The target is dephospho-CoA kinase from an Omnitrophica bacterium.

Target sequence: MKKKIIIGITGGLATGKTTVADMFAGRGAVKIDADEIAHGLLKEDGEIRRKVIDIFGDDILTDGGIDRRKLAGKVFFDREKMDSLCRVLHPAIIRSVKEQAGRIPERIVVVDAPLLVETRLHDYVDIVVVVTAGEKTQLRRATDRGISEEEAGNIIDKQMPLPEKAKFADYIIDSDMDMRAVKEGVDRIWKKI

Starting binder sequence: KLSPEEIKKRMEELKKYRKQFNFLLWVLGGIDDNINEDNEPMFKEPNKYYDEYMKKEEDFLKQ

Predicted structure:
């Protein structure tokens, strides 16, 4: 019986990481949406919701649910409160990713996470794939999608620089290359797992 | 009054805080969404907001 493998796929704005994730999925991998897990945690996990309310109080609620803006306003730049919230949420997200992966019958699972490294999720996957592109390519692709250069720059600024992120990679796929080369890179990784 | 070396050390310790900031911004906001989910400064321009915080802390330590 082959061991389940979790592939973390990351990159930057418009580097083509979703296209690469879809290439793995086309070969039989199943995608887990880490952003959906993270954003749903406070709404859908009653135990986590109770812990957060117990720590931070009822003034973070709107209409009986946790108001992300109120929680953020209470927590950000208060070092103790940020640390307390991270100690609750980070293990819960890791647990949820691993539980979802374990329920999936397919052996290969792909986690598509633009902030895989910045959020330390990379420590909990088996293989890190970084999809790269030159900054000029990122900006061109983003503006082709209707994002202004200013907006694109702000999004890139939220992310670790690609050369630094690539240092965490087990594999790098350069999306500046043609699509055939990108597919061959995916195939090479697929054959080794 | 803290020495320049003590201020530098404290500011380096604050830089370790960036990973927690990035994680919580991801969970609480739509970091992977485009920039128009929320108009709050921390969600719209997170790097600028963080840099302003770091500057404010440095100024406080220099008092």

All structures and effects described here come from computation and interface scoring, not from experiment.

What happens with I35V and D38E, at a binder loop position and a second-helix position that have no steady target contact? The mutant is level by the score with the starting design, which remains the reference. Neither new side chain engages the target steadily, which probably explains the tie.

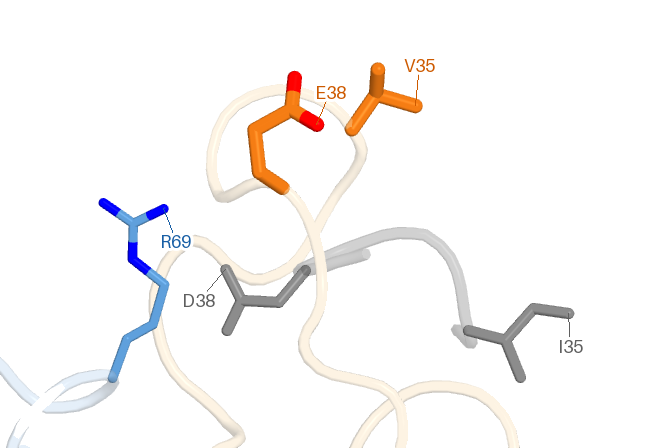
I35V and D38E near target Arg69, with the old binder overlaid on the new pose; old side chains are gray, new ones orange and target residues blue. These views use one predicted model apiece and draw its polar contacts as dashes; the text goes by what most predictions agree on, which may be fewer bonds.

How does Q20K fare, given that Gln20 in the binder's first helix hydrogen-bonds to target Asp83 and rests against Cys86? The score is essentially unchanged, and the swap is dropped. Lysine keeps the Cys86 contact and forms a salt bridge with Asp83, apparently an even trade for the hydrogen bond.

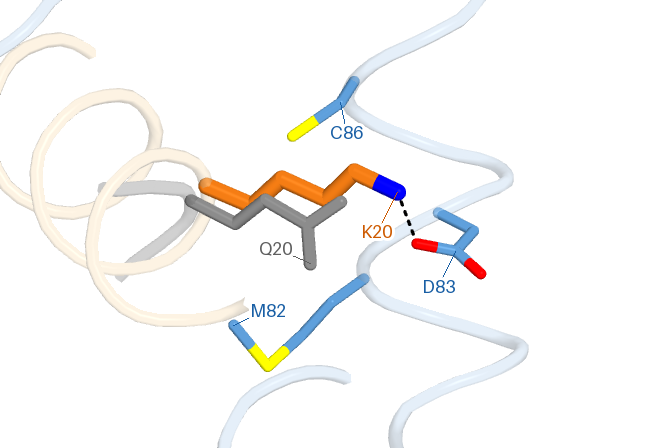
Q20K with target Met82, Asp83 and Cys86.

What about M42V, where the second helix's methionine lies against target Phe76? This mutant is inferior by the score and is set aside. It has no reliable modelled placement; short, branched valine may lack the reach of methionine.

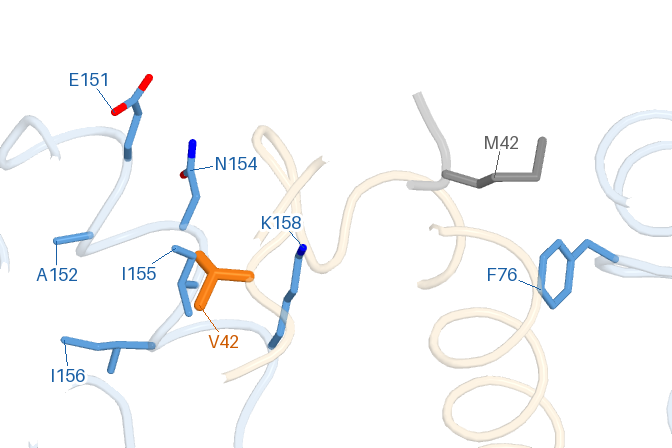
M42V overlaid on the reference pose, with target Phe76, Ile155 and Lys158.

Binder Phe23 nestles among target Cys86, Leu89, His90, Ile93 and Thr119, while Gly29, also in the first helix, has no steady partner. What do F23W and G29S do? By the score, the pair is far inferior and is discarded. The model cannot place it with confidence. Tryptophan may overfill the pocket, or position 29 may have no room for a side chain.

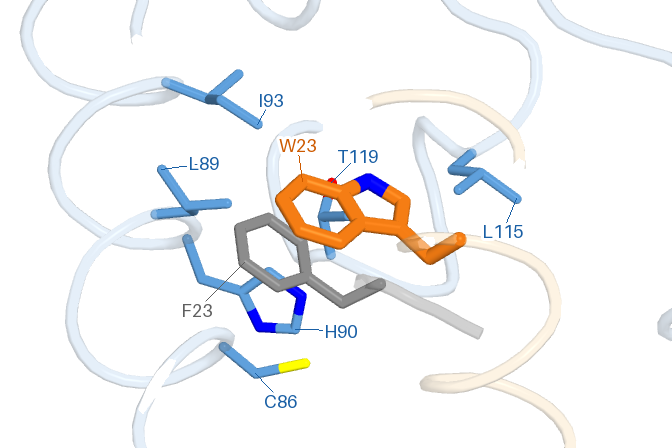
F23W with target Cys86, Leu89, His90, Ile93, Leu115 and Thr119.

How do L28W and P46Q compare, when binder Leu28 contacts target Leu71 and Ala72, and binder Pro46 meets target Lys158? The result is inferior by the score, so the reference stands. With the pose uncertain, crowding by tryptophan and loss of proline's rigid ring are both only possible causes.

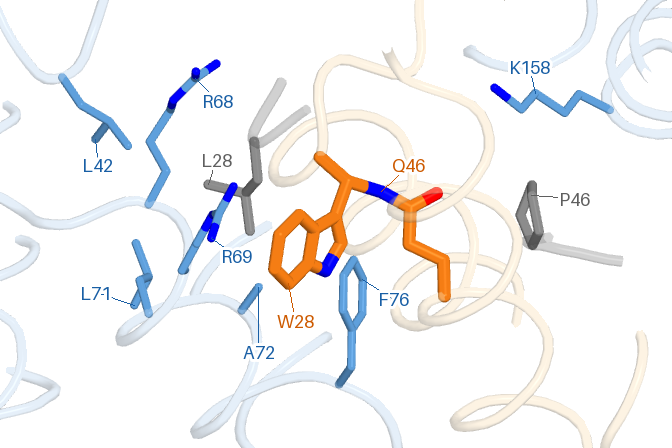
L28W and P46Q overlaid on the reference pose, with target Leu71, Ala72 and Lys158.

What follows from L25E and G29D in the first helix, where Leu25 only grazes target Phe76 and Gly29 has no lasting contact? The mutant proves far inferior by the score and is not kept. No dependable pose emerges. Two carboxylates beside a largely hydrophobic surface could be costly to shield from water.

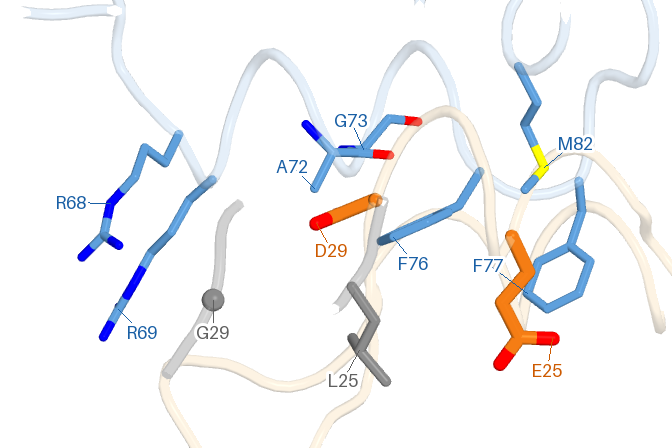
L25E and G29D overlaid on the reference pose, with target Arg68, Ala72 and Phe76.

And L14F, at a first-helix leucine that leans on target Arg79? This single swap is far inferior by the score and is rejected. Its placement is unresolved, and one modest contact does not explain so large a drop.

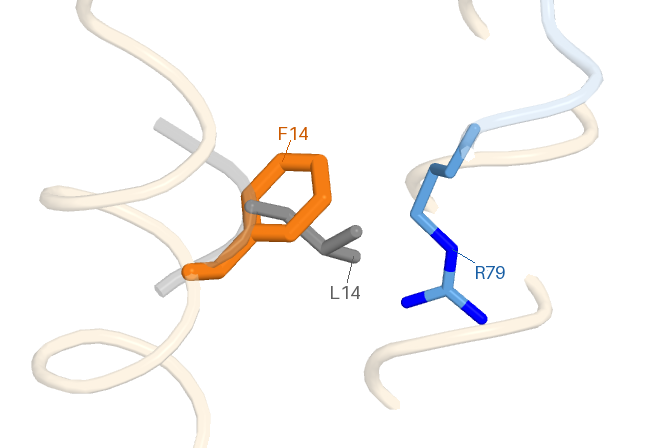
L14F overlaid on the reference pose, with target Arg79.

In the binder's second helix, Asn47 touches target Asp157 and hydrogen-bonds to its backbone, while Phe60 has no steady contact. What comes of N47F with F60I? The mutant is far superior by the score and becomes the reference. The pose shifts: Phe47 lies against target Glu151, Asn154 and Lys158, binder Trp26 reaches target Pro114, and binder Asp32 pairs with target Lys17. The ring may profit from covering the nonpolar stems of long side chains. Ile60 stays clear of the target, but neither swap is tested alone.

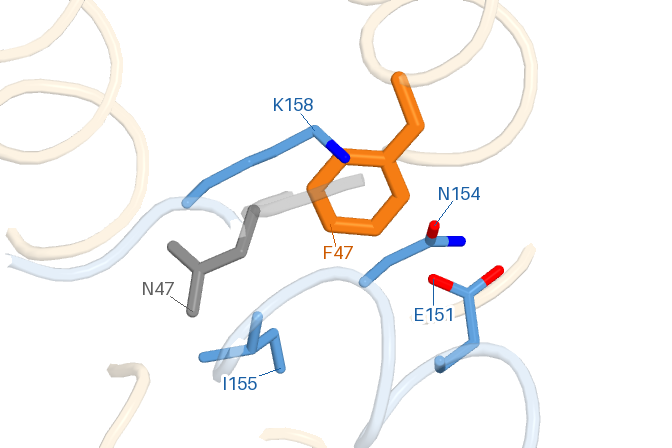
N47F with target Glu151, Asn154, Ile155 and Lys158, the old binder overlaid on the new pose.

What is the effect of N22A and F23L, when binder Asn22 now hydrogen-bonds to the backbone of target Lys158 and binder Phe23 still occupies its pocket? The score marks them far inferior, and both are dropped. No trustworthy pose is found. Alanine cannot make that side-chain bond and leucine may underfill the pocket; either could be responsible.

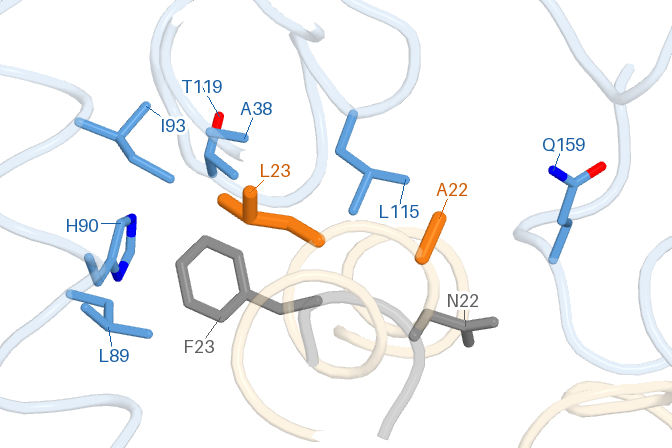
F23L and N22A overlaid on the reference pose, with target Leu89, His90, Ile93 and Gln159.

Binder Tyr17 rests on target Arg79 and Met82, and binder Lys44 just brushes target Glu151. How do Y17W and K44V do? They are inferior by the score and go no further. Trp17 keeps both partners, Val44 has none, and binder Asp32 leaves target Pro114. These small changes offer no clear explanation.

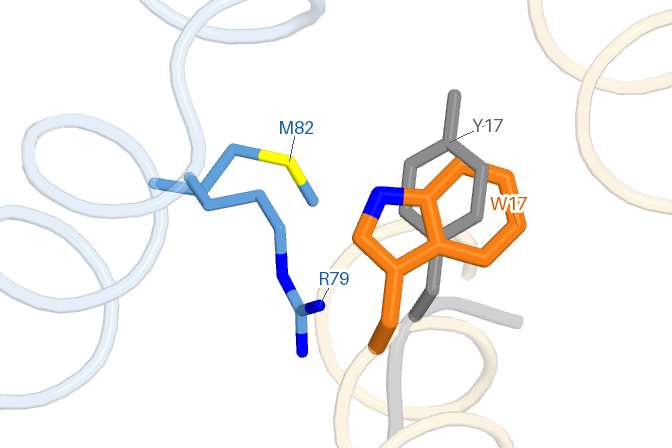
Y17W with target Arg79 and Met82.

What if Y17I is combined with F21M, whose first-helix phenylalanine touches target Phe76 and Lys158? Again the reference stays, as the mutant is inferior by the score. Ile17 loses Met82, Met21 loses Phe76, and binder Asp32 loses its salt bridge to target Lys17. Removing two rings plausibly leaves the hydrophobic surface less well covered.

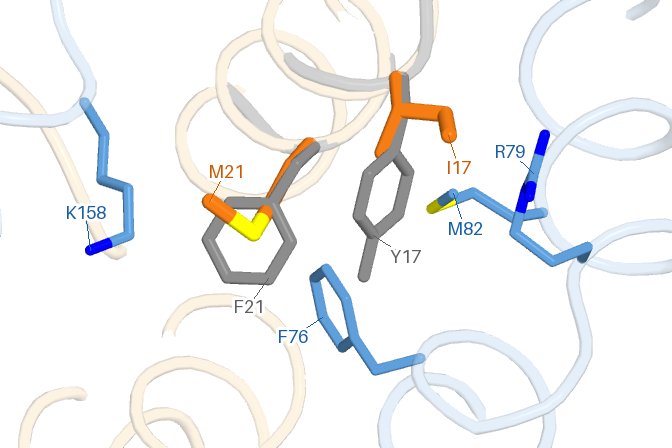
F21M and Y17I with target Phe76, Arg79, Met82 and Lys158.

Where does E40L lead, given that the second helix's Glu40 hydrogen-bonds to the backbone of target Ser148 and sits against Glu151? It is superior by the score, making it the new reference. Leucine contacts Ile147 and Glu151, and binder Asp33 gains hydrogen bonds to the backbone of target Lys17 and Thr18. Replacing an acid beside another acid with a hydrophobic group likely helps.

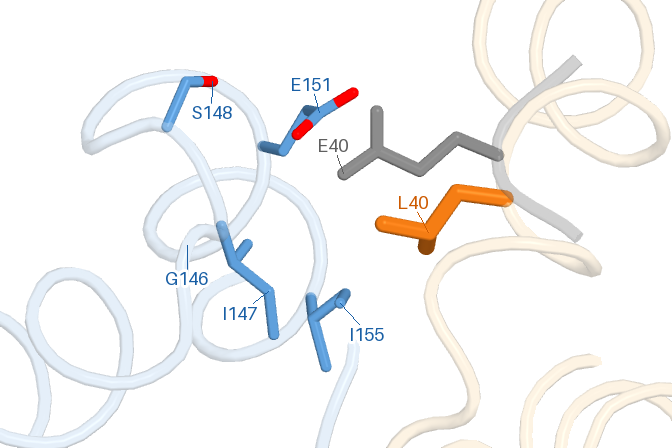
E40L with target Ile147, Ser148 and Glu151.

Does I35T matter, now that the binder loop's Ile35 touches target Leu13 and Ile147? The score shows about a tie, and isoleucine stays. Threonine retains only Ile147, suggesting that the Leu13 contact contributes little.

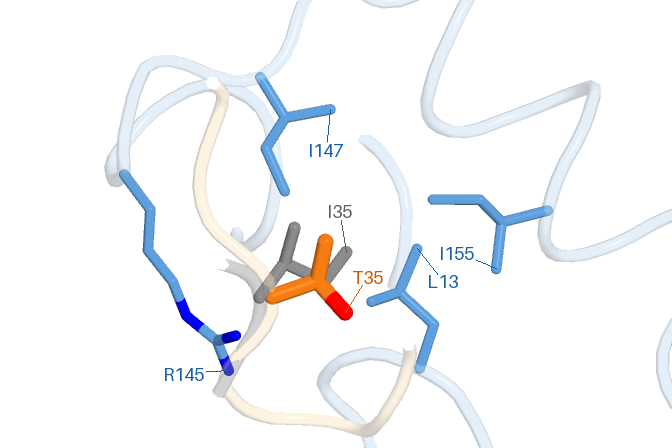
I35T with target Leu13, Arg145, Ile147 and Ile155.

Binder Asp32 touches target Pro114 but lies near the like-charged target Asp35, and binder Asn39 only skims target Arg68. What do D32A and N39D bring? This mutant, superior by the score, takes over as the reference. Ala32 keeps Pro114 and makes a backbone hydrogen bond to target Gln159, while Asp39 forms salt bridges with Arg68 and Arg69. Better charge matching is the likely reason, although binder Asp33 now sits near target Asp35 and the two swaps' shares are unknown.

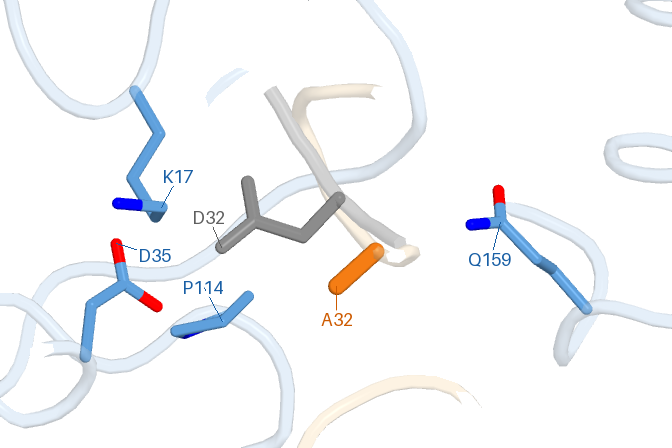
D32A with target Lys17, Asp35, Pro114 and Gln159.

How do P46V and D51S turn out, with binder Pro46 now against target Phe76 and Phe77, and binder Asp51 salt-bridged to target Lys158? Far inferior by the score, they are not adopted. Val46 trades Phe77 for Ala72, and Ser51 merely grazes target Asn154. Losing the ring contact, the salt bridge or both may unsettle the second helix.

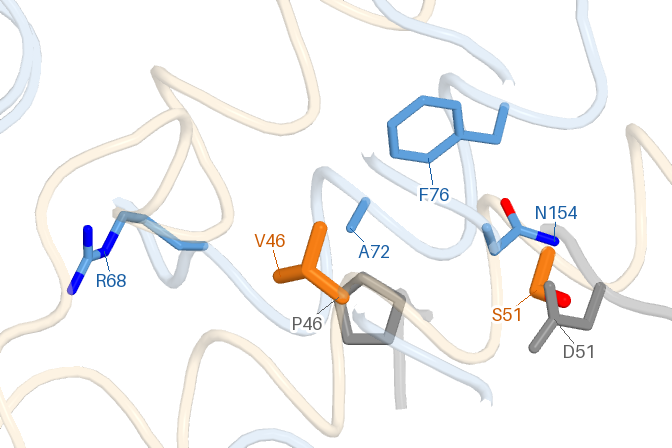
P46V and D51S with target Ala72, Phe76 and Asn154, the old binder overlaid on the new pose.

What does Q20K do in this reference, where binder Gln20 contacts target Met82 and Cys86 and hydrogen-bonds to Asp83? The two are comparable by the score, so glutamine remains. Lys20 bridges to Asp83, but binder Lys16 loses its own bridge there and binder Asp39 loses target Arg69, perhaps cancelling any gain.

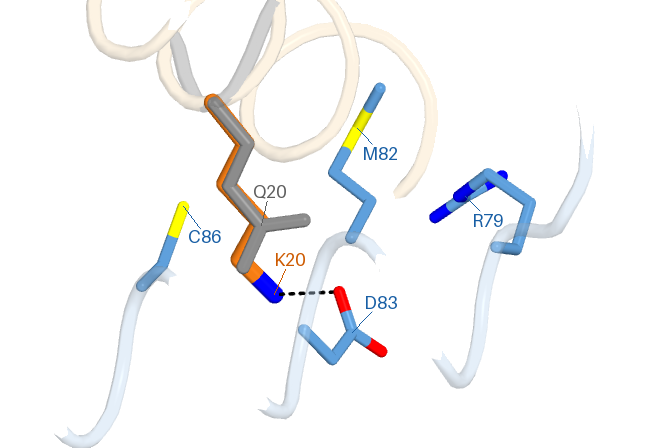
Q20K with target Arg79, Met82, Asp83 and Cys86.

Which design is best overall? It carries D32A, N39D, E40L, N47F and F60I, is far superior to the start by the score, and has a confidently predicted interface.

Final binder sequence: KLSPEEIKKRMEELKKYRKQFNFLLWVLGGIADNINEDDLPMFKEPFKYYDEYMKKEEDILKQ

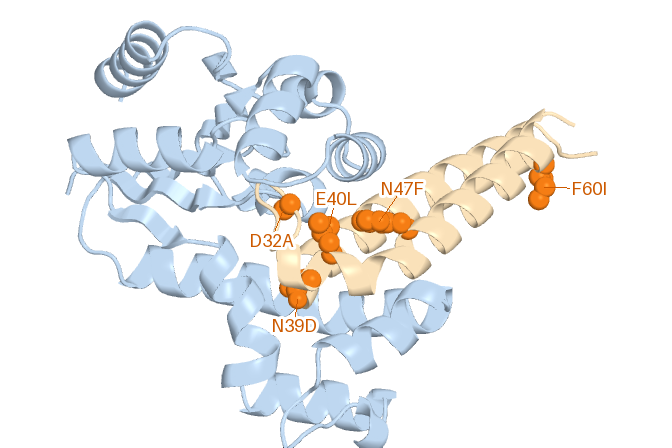
The final complex, target pale blue and binder pale orange, with side chains that differ from the start as orange spheres.

What does this target want from a binder? The predictions favor a hydrophobic first-helix face: Phe23 in the pocket around target Leu89 and Ile93, Trp26 by target Pro114 and Leu115 with a hydrogen bond to Asp35, and Phe21, Leu24 and Leu25 over target Phe76. In the second helix, they favor Pro46 against target Phe76 and Phe77, an aromatic Phe47 by target Ile155 and Lys158, and leucine over glutamate at 40, though Leu40 has no steady contact in the final model. Acids appear to suit binder positions 39 and 51, facing target Arg68, Arg69 and Lys158, and a small neutral residue suits 32. Binder positions 20 and 35 tolerate the alternatives tried.

The predictions argue against L14F, M42V and placing acids beside target Glu151 or Asp35. Changes to binder Tyr17, Phe23, Gly29 and Pro46 also fare poorly, though each is tested only alongside another swap.